The target was a PadR-like family transcriptional regulator from Maricaulaceae. The site comprised a helical surface, neighbouring strands and the loop between those strands.

Target sequence: MNLDSWKSQMRKGAAEFAVLSALRDGELYGVELVARLTGADSVGLSEGTVYPLLRRLQSDGRLQARWEVNDNAPPRKYYSLTKAGREAVDGMAGFWSEFQTQLNLIVRA

Starting minibinder, 73 residues: NPGETELERFERFRREALRITRERYREEQGYVDELRVEEIVQRAFDRAGDTGKYKEYPPFISVLLDVYDEEMQ

Co-folded model of the target and the binder:
Amino acid sequence: MNLDSWKSQMRKGAAEFAVLSALRDGELYGVELVARLTGADSVGLSEGTVYPLLRRLQSDGRLQARWEVNDNAPPRKYYSLTKAGREAVDGMAGFWSEFQTQLNLIVRA
Amino acid sequence: NPGETELERFERFRREALRITRERYREEQGYVDELRVEEIVQRAFDRAGDTGKYKEYPPFISVLLDVYDEEMQ
């Protein structure tokens, strides 16, 4: 496995955690959510990864979405965590904290 | 349409976009990936919002077909 392939696998493995984590502080406009995850100074996901993941998480009951339609403004889709989504990201964050700590002991040794 | 609210127009456009996208997807692929169809429709609304093309049907459908072609190559 080369370095680029390894990077791709790392991003794919973290993608769900990244999406759910971005929503921990409240709902986000979908375009902004995607931009945060795909931007040049971000985790470097692609739109081809993020959009299907948003749909799957909504279908699985971890995200909910609403359309906001107002006069003289384009329709906007907002995403937020469900209770199940909150529980999932909290568990992932707990695992990540311990995993990162232990991995850093090896990497820095 | 006369008397149609912005919400009613949105719902009509979304329903039609889903129908058109599903039909074309089925014709080209032989099956329907519902998640992909809904993604294409969402992206069409996002792009139409950026270009002001969400208020009239023909411009919106043009955006939808452009998004479809880009996503499906």

The target's helices contributed V31, E47, Y51, P52 and R55, its strands W67, K77 and Y79, and its loop V69 to P75. Helix 2 of the starting binder lay against the helices and strands, while helix 1 and binder loop residues Y54 and K55 met the target loop. All structures and binding outcomes described here were predicted computationally, not measured. Each step modified the current lead, initially the starting design.

In step 1, G49I was predicted to bind far worse than the starting design. G49, in binder helix 2, had only grazed target P74, and the variant could not be placed reliably. A branched side chain may not have fitted so close to the target loop.

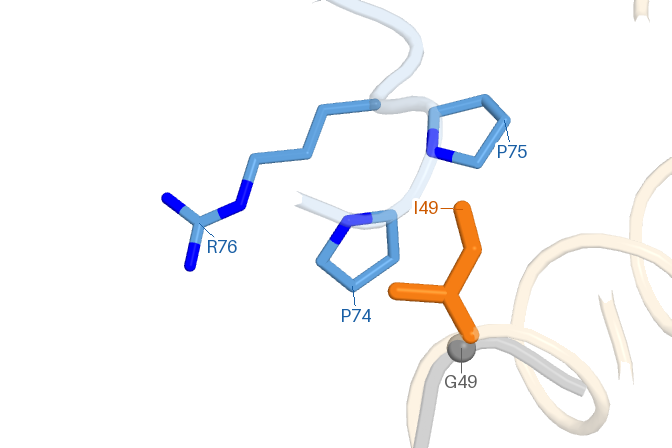
G49I overlaid on the earlier pose near target P74, P75 and R76, with the old residue gray, the new one orange and target residues blue. Each close-up shows one of several predicted models, with close polar atoms joined by dashes; the description keeps to bonds found in a majority of the models.

In step 2, E6L hindered predicted binding. Leucine kept this helix 1 position against target D71 and removed a close pairing of negative charges. That would ordinarily be favorable, so the contacts did not explain the decline.

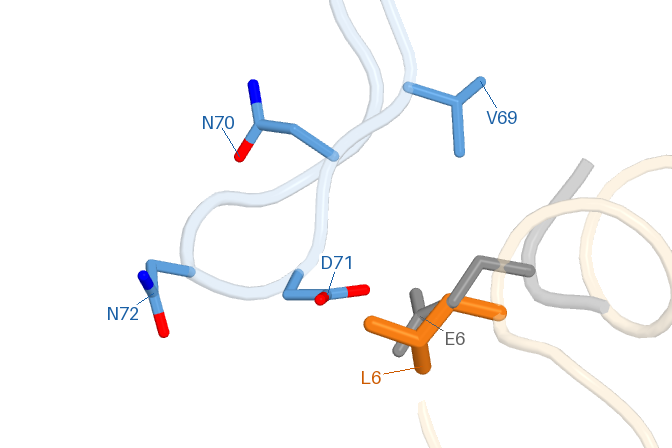
E6L beside target V69, N70, D71 and N72.

The R43E variant of step 3 showed much poorer modelled binding. On helix 2, arginine had formed a salt bridge with target E47 and rested against Y51. The variant had no dependable pose, plausibly because glutamate turned that attraction into repulsion.

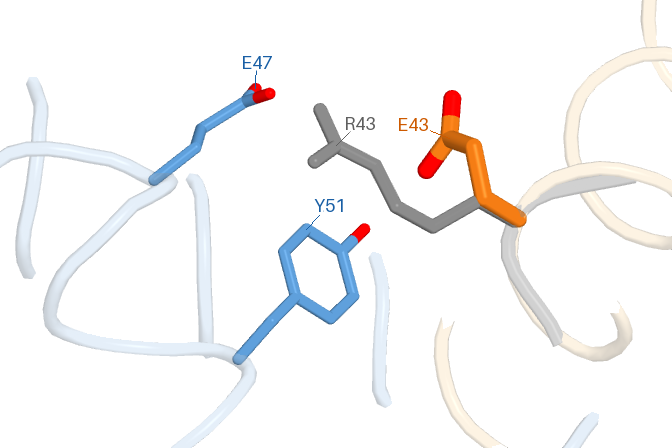
R43E overlaid on the earlier pose, with target E47 and Y51.

In step 4, E39I was expected to bind worse than the current lead. The helix 2 glutamate had contacted target Y51 and P52, whereas isoleucine met G30, V31, V34 and Y51 in a different pose. The shift suggested that a branched hydrophobic residue suited the original arrangement poorly.

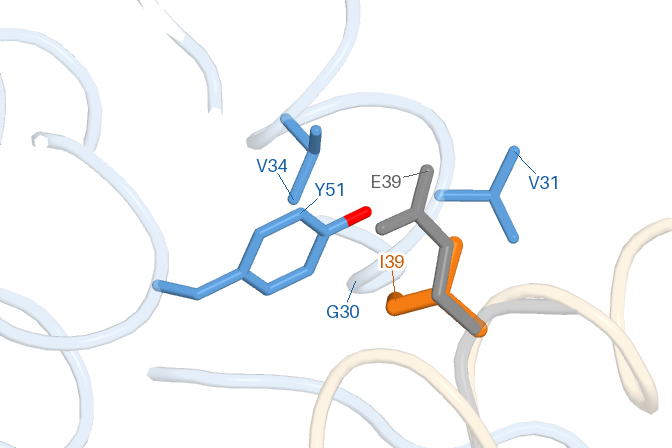
E39I with target G30, V31, V34 and Y51, the old binder overlaid on the new pose.

In step 5, K55N strongly hindered predicted binding. This binder loop lysine had hydrogen-bonded to target N72, and no reliable pose emerged without it. Asparagine can also form hydrogen bonds but may have lacked the reach. The starting design remained the current lead.

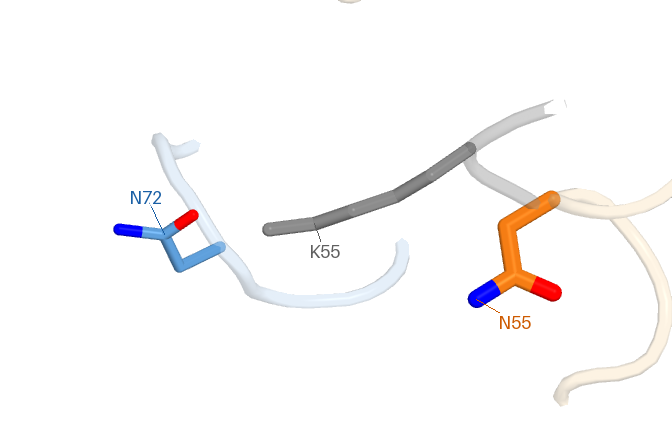
K55N beside target N72.

The Q42D variant of step 6 showed better computed binding and became the current lead. Glutamine, on helix 2, had lain against target Y51, W67 and K77 and hydrogen-bonded to Y79. Aspartate stayed against K77 and formed salt bridges with both it and R55, so a negative charge probably suited this basic patch. Binder R43 also gained packing against target E47, as did binder D46 against target Y51.

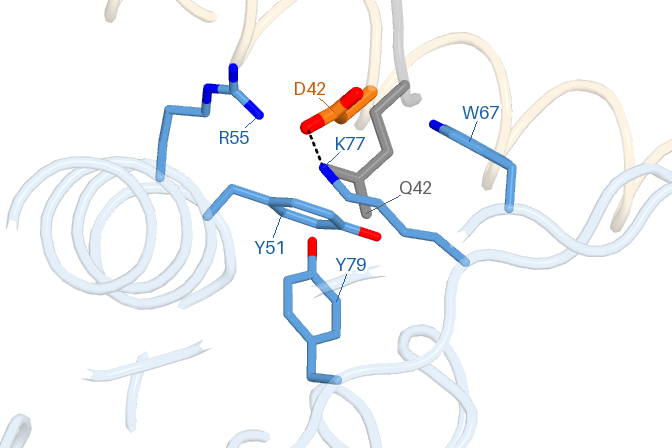
Q42D among target Y51, R55, W67, K77 and Y79.

In step 7, E39D was predicted to bind worse than the new lead. Glutamate had reached target Y51, P52 and R55, but aspartate only brushed Y51 and R55. Binder R43 lost its contact with target E47, and binder D46 its hydrogen bond to Y51. The shorter side chain apparently gave up packing while keeping a charge at the interface.

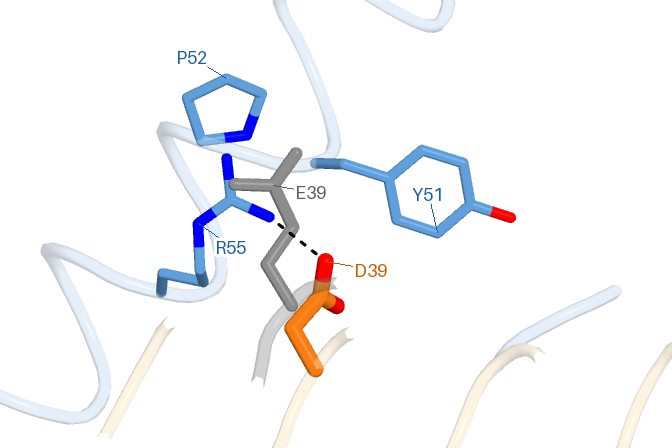
E39D beside target Y51, P52 and R55.

In step 8, R43E, now in the Q42D background, severely hindered modelled binding. Glutamate made no stable contact where arginine had engaged target E47 and Y51. Binder L35 also parted from target R55, and binder E39 from Y51 and P52, consistent with repulsion from E47 loosening this stretch of helix 2.

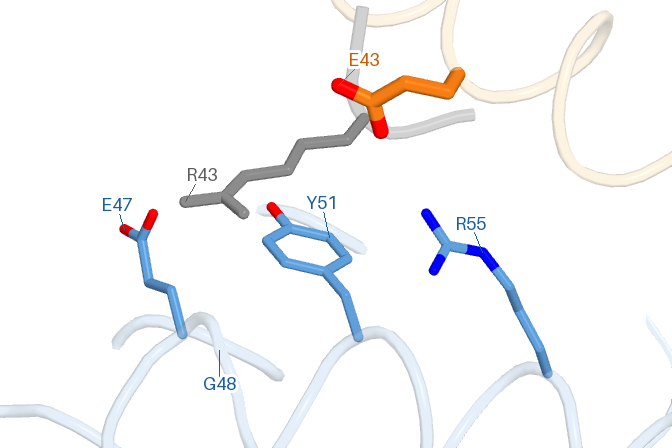
R43E with target E47, G48, Y51 and R55.

The F45L variant of step 9 showed far poorer predicted binding. The helix 2 phenylalanine had spanned target W67 and P75, whereas leucine reached only W67, and binder D46 lost its hold on target Y51. Aromatic rings pack well against tryptophan and proline, and the smaller aliphatic side chain probably could not bridge them.

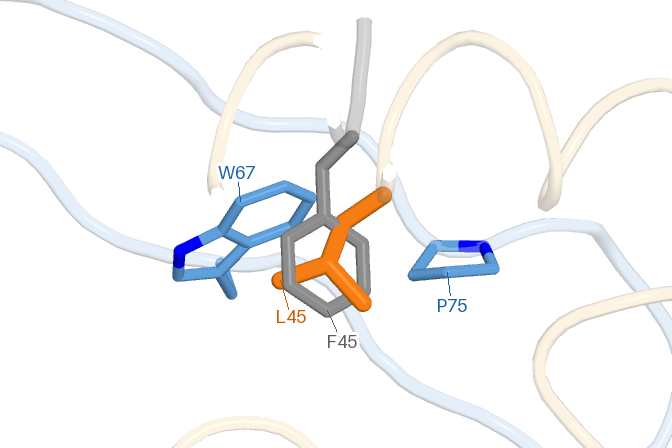
F45L beside target W67 and P75.

In step 10, E39A was predicted to bind far better than the current lead, and it was carried forward with Q42D. Alanine retained contact with target Y51 and P52 but not R55, while binder L35 gained contact with target R56. A methyl group may have let the helix sit snugly against the tyrosine and proline rings without the cost of partly burying a carboxylate.

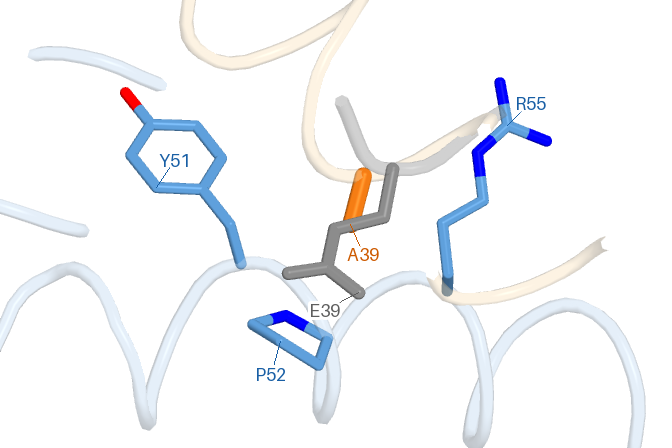
E39A beside target Y51, P52 and R55.

In step 11, F10M hindered computed binding. Like phenylalanine, methionine at this helix 1 position touched target W67, V69 and P75, although binder D42 no longer packed against target K77. The local contacts offered little explanation, but a rigid ring may have filled this hydrophobic patch better than a flexible chain.

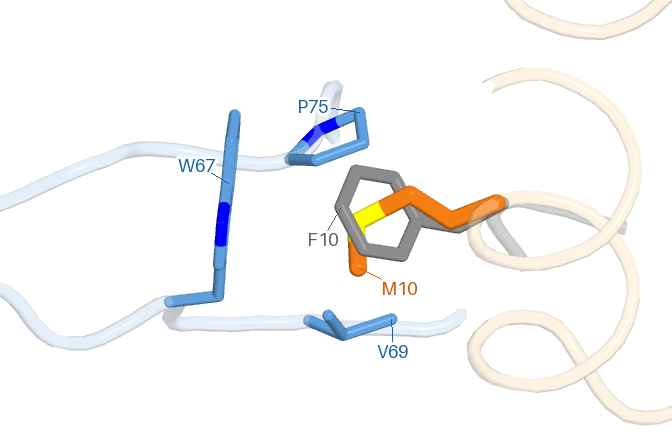
F10M among target W67, V69 and P75.

The A39S variant of step 12 showed essentially unchanged predicted binding, and the current lead kept alanine. Serine preserved the contacts with target Y51 and P52 and added R55, while binder L35 lost target R56. The position therefore seemed to tolerate polarity in a small, uncharged residue.

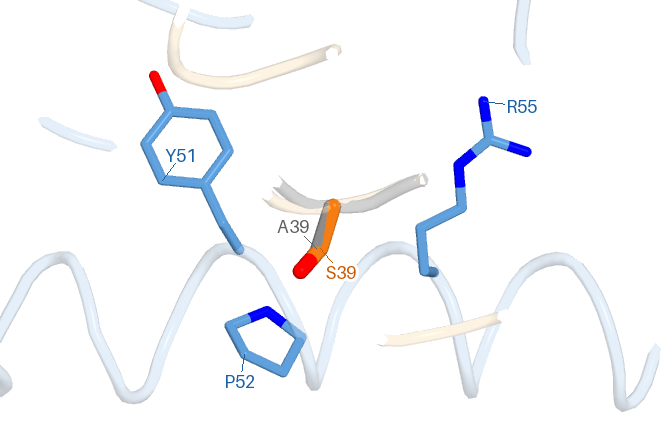
A39S beside target Y51, P52 and R55.

In step 13, R43F was expected to bind about as well as the current lead and was not adopted. Phenylalanine lay against target E47 and Y51 without the salt bridge, and binder L35 again lost target R56. Taken with R43E, this suggested that aromatic packing could stand in for the positive charge, whereas a negative charge was poorly tolerated.

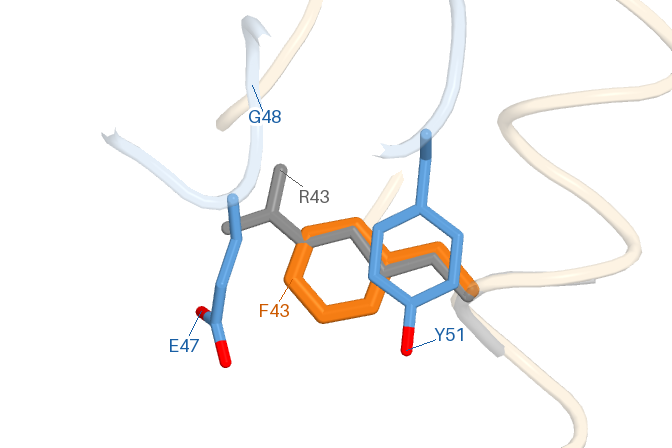
R43F with target E47, G48 and Y51.

In step 14, E6A/L35E/D46S hindered predicted binding. Alanine still touched target D71, without the like-charge pairing. On helix 2, leucine had covered target R55, R56 and S59, while glutamate kept R56, hydrogen-bonded to S59 and lost R55. Serine preserved the hydrogen bond to target Y51 but not the packing against V31 and Y51. Reduced packing was a plausible cause, although no single substitution could be blamed.

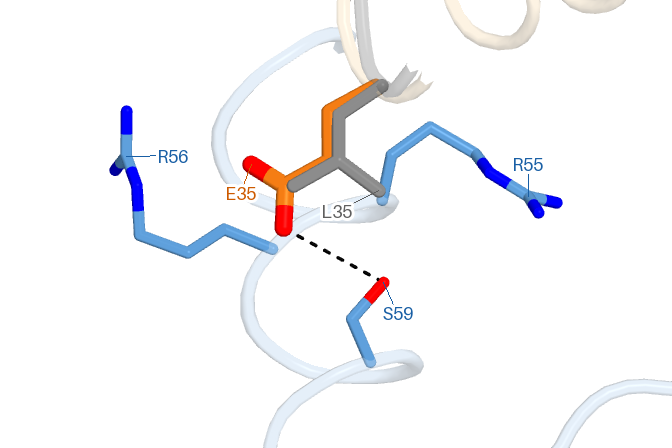
L35E beside target R55, R56 and S59.

The L35Y/A39H/Y54F variant of step 15 showed much poorer modelled binding. Binder Y35 hydrogen-bonded to target S59 but lost R56, binder H39 kept target Y51 but lost P52, and binder F54 retained target A73, P74 and P75. The salt bridge from binder R43 to target E47 also disappeared. Crowding by histidine would fit the earlier results at position 39, but these substitutions were not tested separately.

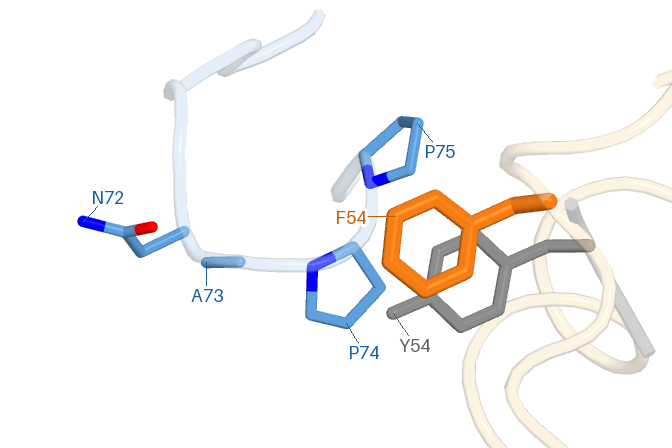
Y54F beside target N72, A73, P74 and P75.

In step 16, E6A/D50Q/E71M was predicted to bind better than the current lead and replaced it. Alanine again removed the negative charge beside target D71. On helix 2, glutamine settled against target V31, which aspartate had scarcely reached. On helix 3, methionine rested on target P52, where glutamate had only skimmed G48 and P52. Closer packing and the removal of acidic groups may both have helped, but the gain could be assigned only to the set.

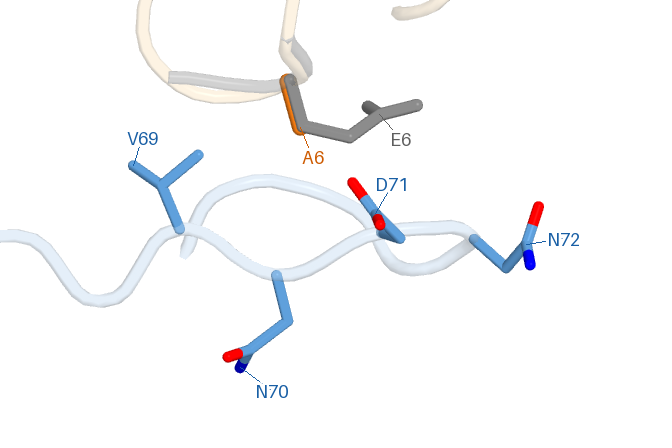
E6A beside target V69, N70, D71 and N72.

The best design overall carried E6A/E39A/Q42D/D50Q/E71M. It was predicted to bind far better than the starting design, and its interface was modelled with confidence.

Final sequence: NPGETALERFERFRREALRITRERYREEQGYVDELRVEAIVDRAFDRAGQTGKYKEYPPFISVLLDVYDEMMQ

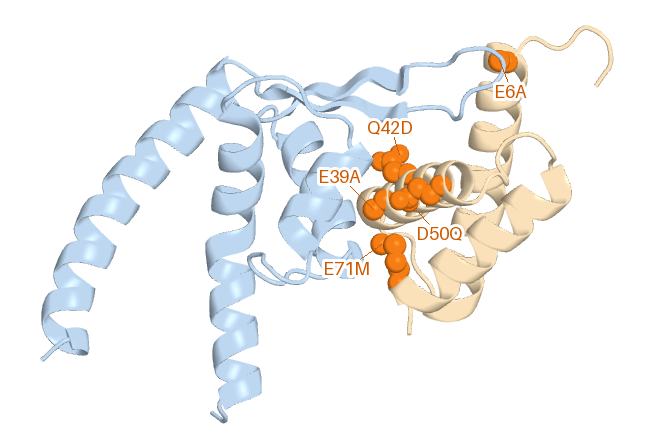
The final complex, with the target pale blue, the binder pale orange and side chains that differ from the start shown as orange spheres.

Overall, the predictions favored a binder whose helix 2 carried most of the interface. Its clearest preferences were aspartate at position 42, between target R55 and K77, and a small, uncharged residue such as alanine or serine at position 39, against target Y51 and P52. Binder position 43 accepted arginine or phenylalanine beside target E47 and Y51. Phenylalanine was preferred at binder positions 10 and 45, over target W67 and P75, and lysine at position 55, within reach of target N72. Support for binder A6, L35, D46, Q50, Y54 and M71 came only from combined substitutions, and the salt bridge from binder E38 to target R55 was never tested.

On the binder, the predictions argued against glutamate at position 43, acidic residues or isoleucine at 39, isoleucine in place of G49, leucine at 6 and asparagine at 55. They also disfavored exchanging the aromatic rings at positions 10 and 45 for methionine and leucine, respectively, which suggested that the surface around target W67 called for a matching shape as well as hydrophobicity.